# Editing a minibinder against an SDR family oxidoreductase

The target is a short-chain dehydrogenase/reductase (SDR) family oxidoreductase from an unclassified Chloroflexota bacterium. The site comprises two helices, an exposed strand and neighbouring loops.

Target sequence: MDLGLKGKTALVAAASKGLGRAIAEEFAREGSRVALCSREEAAITAAAKEIERRTGNREVLPIAADLATPEGCESFVQLALSRFGAIDILIVNAGGPPPGRFDDLDDAAWQKAVELTLFSAVRLTRMVLPQMRKQGGGSIVYSTSTSVRQPTQYLNLILSNAIRAAVQGMMKTLSSDLAKDGVRVNAVQPGRIATDRLVQLDADTARRQGTSPDEVRRRYESTVIPMGRYGTPEEYAAAVVFIASPKASYIAGVSLQVDGGMLMSMF

Starting binder, 73 residues: VTRFRRPDDDDPDYVYIGVRVRYRDGDEIKSELYAIPKDIDNDTKDDVVEEALEAFREEHPGIEPISVRLAIS

Backbone model:
Amino acid sequence: MDLGLKGKTALVAAASKGLGRAIAEEFAREGSRVALCSREEAAITAAAKEIERRTGNREVLPIAADLATPEGCESFVQLALSRFGAIDILIVNAGGPPPGRFDDLDDAAWQKAVELTLFSAVRLTRMVLPQMRKQGGGSIVYSTSTSVRQPTQYLNLILSNAIRAAVQGMMKTLSSDLAKDGVRVNAVQPGRIATDRLVQLDADTARRQGTSPDEVRRRYESTVIPMGRYGTPEEYAAAVVFIASPKASYIAGVSLQVDGGMLMSMF
Amino acid sequence: VTRFRRPDDDDPDYVYIGVRVRYRDGDEIKSELYAIPKDIDNDTKDDVVEEALEAFREEHPGIEPISVRLAIS
């Protein structure tokens, strides 16, 4: 299937590693012009170079920017627009808030989570819309979490659950409001996807429970995930890139789970 | 307005950093955003700022900047 992504411009936030890296590479493999950013100059440069090497696509723009600030968000969007002349796709993949139990989280922790996760989504969305409207369309995808729909008692993720639910609410409202502008808005919800971050989270859980990281993963694979394995970053990226693409032209306002059947909810 | 400074395509790895230069034009405060390539191994953030200021002075001769800000700390 041709996804119709050749010559389209995709902005992928927080893309030096993990899910964002895999998404940026998949857009590049499909022939898109790709702008990707990170706070870490060396990491984003290495990511862009490796994507060019692996895909043969030279239209890969690494940008050092701090998306926790308005200036960083503006720089990312404006540099990408100036280089490529268009913004067809925005992938919002800002980092999630840290874990913590309710009784251990003060107001400062909550304020920081709102700034990190909610405001980066708000700012990037605001900043791409003028160009998308000028072009007569666009596609915005928020990478959130299955835990928004089904919080797990095994993880202390109240900040992530609460703030990513706000992003989901914003997504749903925008999907209706922006439809007349030709802008599609969706969310994709990863389950247990094997990234370095998830490996570290499993190691932390193992320490708290007095067991090994392999045992933690094995319990998820045998008892929680119906498909019996973690997903790969490439499997997640394939779903995101499809939902963002012209071939998903009648898909708007959805929250697509990519979780190996882990969610028990019908909706 | 965004100004791209392009390296030679065969050169070492570059990352682009946004540099915003604010200045006064009559009664208005305006800004330019410069996209400056940074050689990871050989350039400092100060080198990036100076390149943006050189571009600014070429485009706005005789105008002193009010502030210069990197889009990354």

The binder's second strand pairs with the target's backbone at P62 and A64. All structures and binding outcomes here are computed rather than measured. Each design is compared with the template, the best design so far.

## A35V

What happens to predicted affinity when A35V is introduced into the binder?

Result: It falls sharply. A35, on the binder's third strand, rests against target L79, and valine leaves no reliable binding pose. There is probably too little room for its extra methyl groups. The template stays.

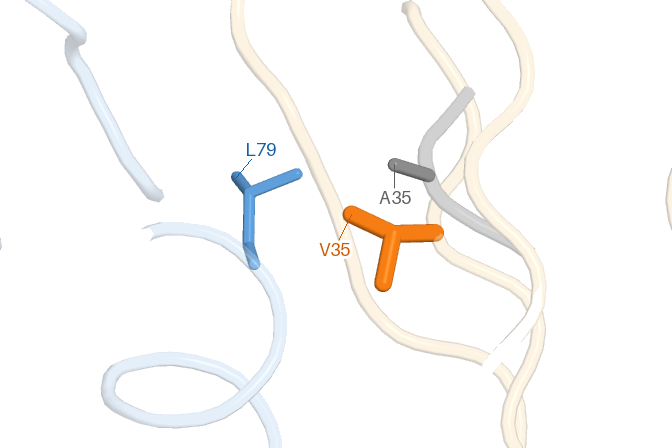
A35V beside target L79, with the old side chain gray, the new one orange and target residues blue. Dashes in these pictures mark polar contacts in a single prediction; some don't hold up in repeat predictions, and the text doesn't count them.

## D13N/Y16R

Would D13N/Y16R strengthen the binder's modelled grip?

Result: No, it weakens it. Binder loop residue 13 loses its contact with target T45 and its salt bridge to K49. On the second strand, R16 preserves the backbone pairing but gives up tyrosine's contact with target L61 and brings positive charge near target R83. Either edit could be responsible, and neither is kept.

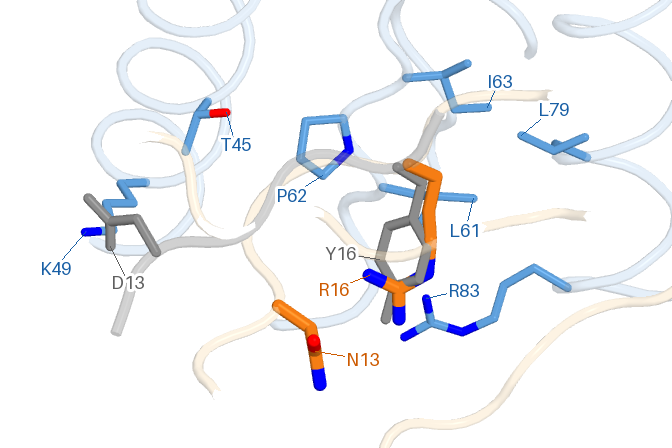
D13N/Y16R with target T45, K49, L61, P62 and R83.

## G18H/I40V

If you tried G18H/I40V, what binding prediction would you anticipate?

Result: A steep decline, with no dependable pose. G18, on the binder's second strand, only grazes target S75 and L79, while loop residue I40 lies against target E41, A42 and T45. Histidine may crowd the interface, or valine may underfill it. Both are dropped.

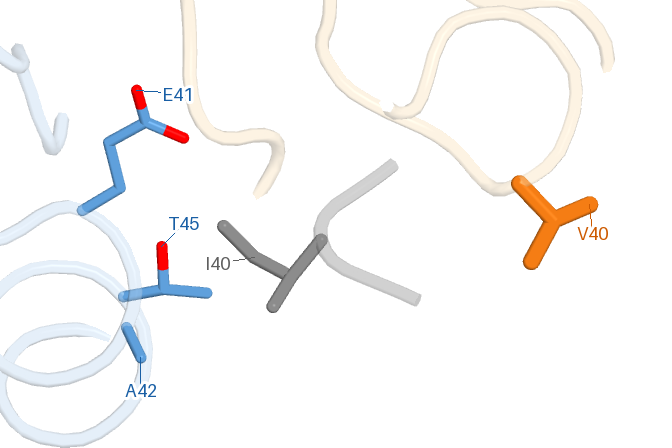
I40V, overlaid on the template's pose, with target E41, A42 and T45.

## R6Y/D13N

How does predicted affinity respond to R6Y/D13N?

Result: It rises. Binder loop residue R6 sits near the likewise positive target R83, whereas Y6 is neutral and makes no lasting contact. N13 replaces the salt bridge to target K49 with a hydrogen bond. Relief of repulsion is a plausible explanation, though neither edit is tested alone. This becomes the template.

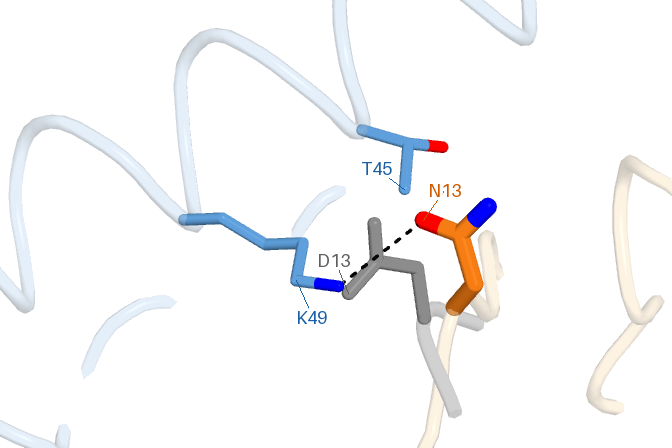
D13N with target T45 and K49.

## P12E/A71M

Would P12E/A71M tighten the predicted hold on the target?

Result: Yes, it strengthens binding in the model. Binder loop residue 12 just brushes target K49 before and after. In another loop, M71 trades alanine's backbone hydrogen bond to target D66 for packing against target E71 and S75. That added surface may help, as may glutamate's charge near the lysine. Both edits carry forward.

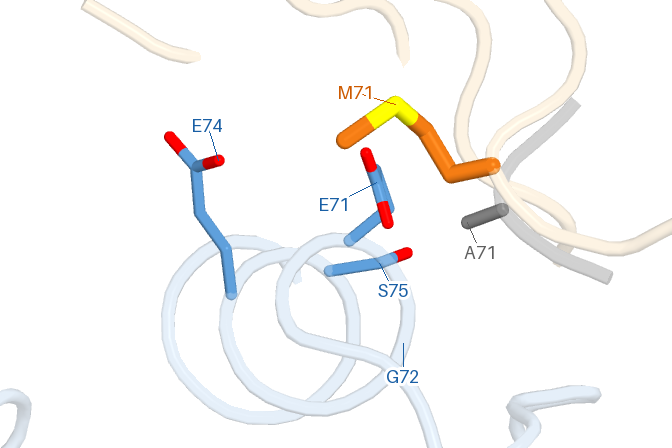
A71M with target E71, G72, E74 and S75.

## M71I

What would you expect M71I to do to computed binding?

Result: A decline. Isoleucine still meets target E71 and S75, but the binder's neighbouring I72 loses touch with target R39. A branched side chain may seat this loop less well than flexible methionine. The template keeps M71.

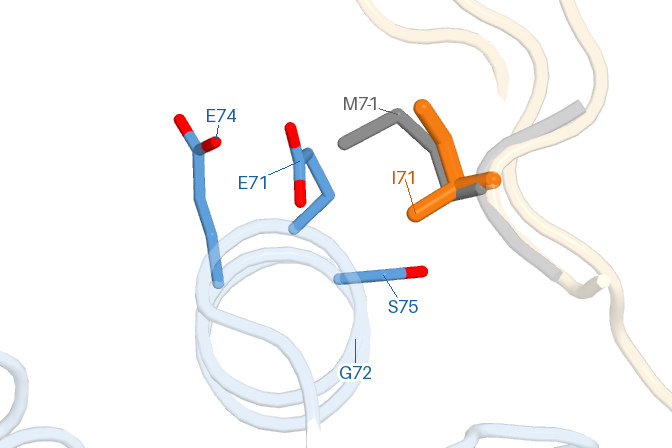
M71I with target E71, G72, E74 and S75.

## L33Q/M71Q

Where does predicted affinity go with L33Q/M71Q?

Result: It drops steeply, and no credible pose emerges. In the template, third-strand L33 lies against target Q78 and L79, and M71 against target E71 and S75. Polar amides may suit these packing positions poorly, although their separate effects are unknown. The template stands.

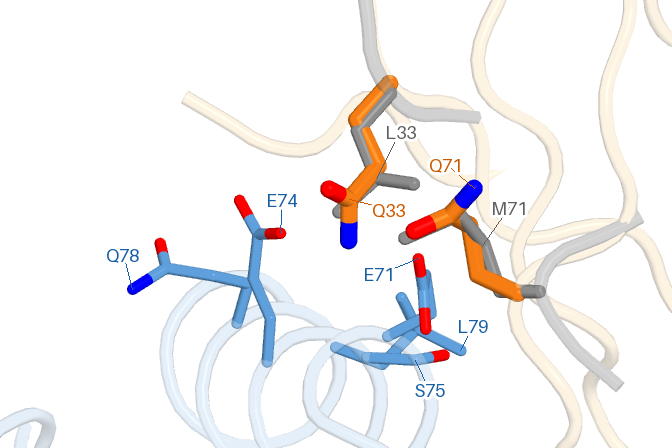
L33Q/M71Q, overlaid on the template's pose, with target E71, E74, S75, Q78 and L79.

## L33V

Would L33V firm up the modelled grip?

Result: No, it loosens it. Valine barely reaches target Q78 and L79, which leucine packs against, so it is probably too short. A new salt bridge from binder R20 to target E71 does not rescue the design. L33 stays.

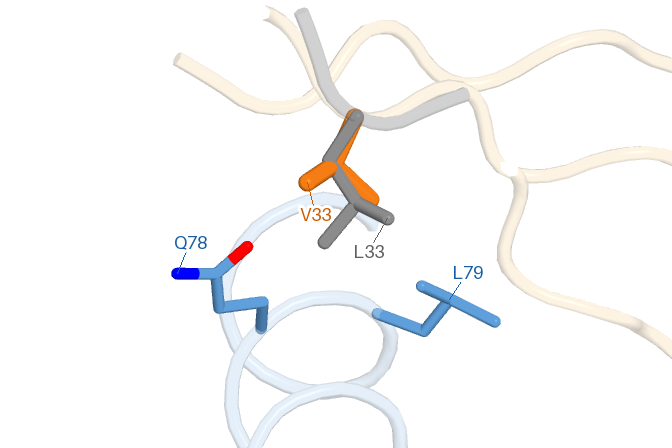
L33V with target Q78 and L79.

## F4Y/N13F

If you tried F4Y/N13F, what would you expect of predicted binding?

Result: Essentially no change. On the binder's first strand, Y4 retains phenylalanine's contacts with target S82 and R83, loses L61, and gains packing and a hydrogen bond to the backbone at L79. F13 touches target T45, as N13 does in the template. Gains and losses may cancel, and the template is unchanged.

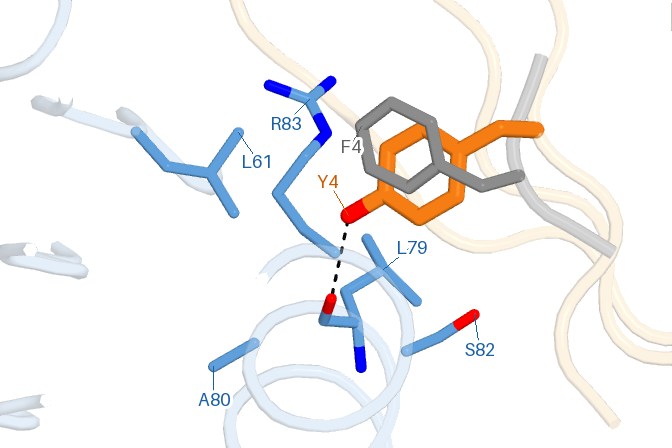
F4Y with target L61, L79, A80, S82 and R83.

## L33Q/A35V

What happens to computed affinity when L33Q/A35V is introduced?

Result: It falls sharply, leaving no trustworthy pose. Both edits alter third-strand residues that contact target L79. A35V alone causes a similar collapse in the starting binder, so this says little about glutamine itself. Neither is kept.

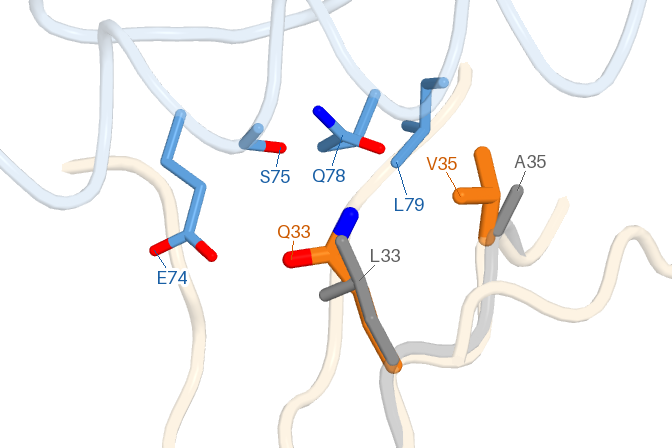
L33Q/A35V, overlaid on the template's pose, with target E74, S75, Q78 and L79.

## T2V/K38F

Would T2V/K38F strengthen predicted binding?

Result: No, it weakens it. V2, on the binder's first strand, keeps threonine's packing and backbone hydrogen bond with target S82 and adds contact with Q78 and L79. On the third strand, F38 still touches target E41 but cannot form lysine's salt bridge, a likely cost. The template stays.

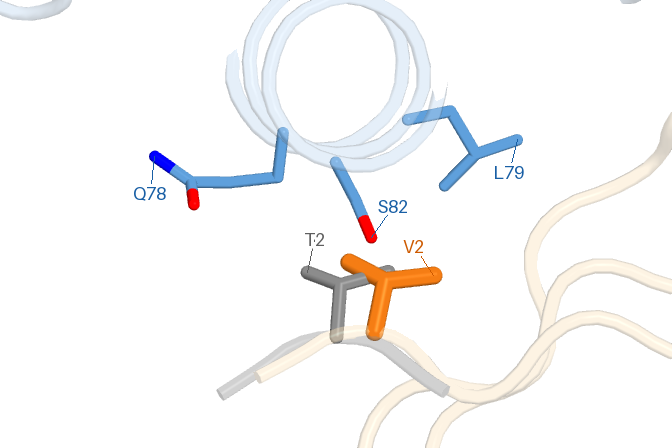
T2V with target Q78, L79 and S82.

## K38F

What predicted outcome would you anticipate from K38F alone?

Result: A large decline. The ring again lies against target E41 without offering it a positive partner, which suggests the charge pair matters. The milder loss with T2V/K38F hints that V2 partly compensates. K38 is retained.

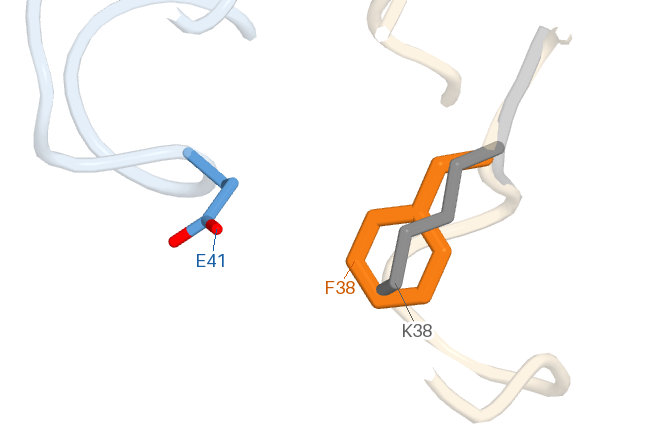
K38F beside target E41.

## T2S/I72L

How does modelled affinity change with T2S/I72L?

Result: It falls. S2 loses threonine's hold on target S82. In the binder's loop, L72 reaches only target A64, whereas isoleucine also meets R39 and A65. Both conservative edits shed contacts, so either may contribute, and both are discarded.

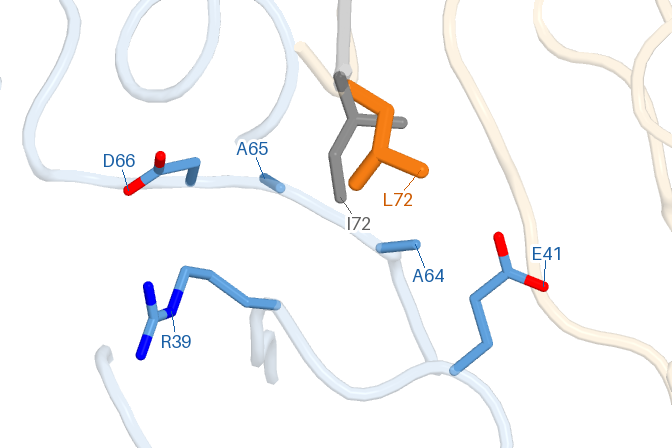
I72L with target R39, E41, A64, A65 and D66.

## L33I

Would L33I improve the binder's predicted grip?

Result: Yes, it strengthens it. The side chain shifts from target Q78 and L79 to E74 and Q78. Binder T2, E12 and M71 also gain packing against target Q78, K49 and E74, respectively. Isoleucine has a carbon more than valine and branches differently from leucine, which may let it fit this helix better. This becomes the template.

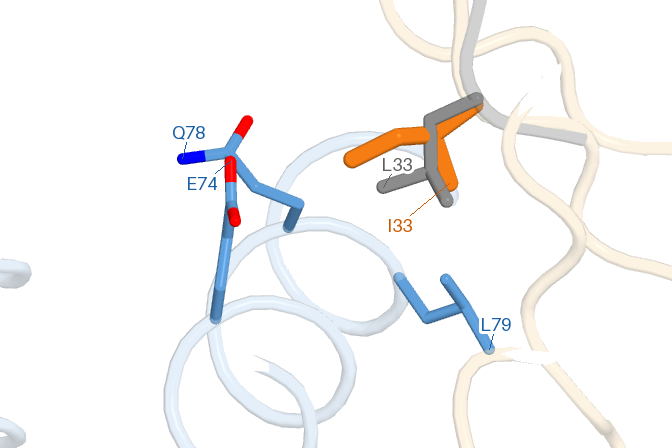
L33I with target E74, Q78 and L79.

## K38R

If you tried K38R, what would you expect of computed binding?

Result: A decline. Arginine preserves the salt bridge to target E41 but loses lysine's packing there, and binder E12 slips from target K49. Positive charge alone appears insufficient. The template keeps K38.

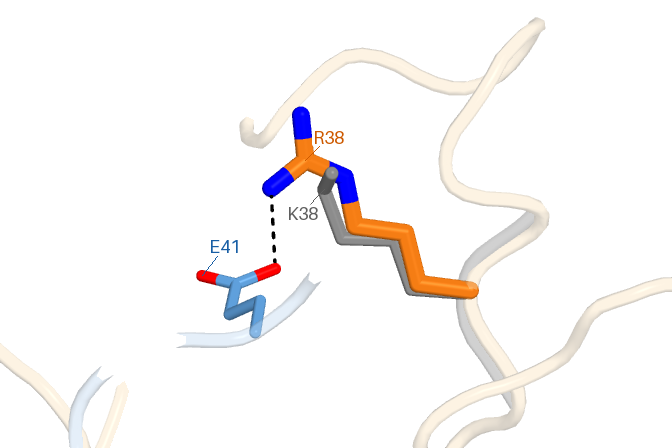
K38R beside target E41.

## The best design

The best design carries R6Y/P12E/D13N/L33I/A71M. Its predicted binding is far better than the starting binder's, and its interface is modelled with confidence.

Final sequence: VTRFRYPDDDDENYVYIGVRVRYRDGDEIKSEIYAIPKDIDNDTKDDVVEEALEAFREEHPGIEPISVRLMIS

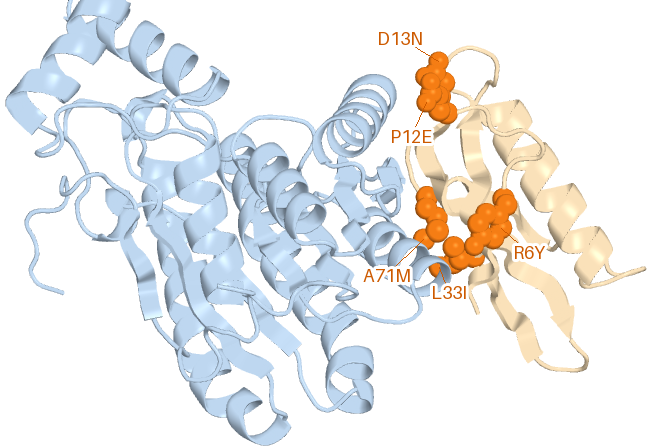
The final complex, with the target pale blue, the binder pale orange and the side chains that differ from the start as orange spheres.

## What this target wants from a binder

The predictions favor a strand pairing, with binder Y16 hydrogen-bonded to the backbone of target P62 and A64 and V15 packed alongside. Around it, binder F4 covers target L61, S82 and R83, I40 meets A42 and T45, and I72 meets R39, A64 and A65.

Along the target helix from E71 to R83, they favor carefully sized nonpolar side chains on the binder: small alanine at 35, isoleucine over leucine or valine at 33, and methionine over isoleucine at 71. At the acidic target residues they favor positive partners, particularly binder K38 against E41, with R20 and R69 also pairing with target E74 and E71.

The models argue against valine at binder position 35 and against replacing K38 with phenylalanine or even arginine. More tentatively, because the evidence comes from paired edits, they disfavor glutamine at binder positions 33 and 71 and positive charge near target R83.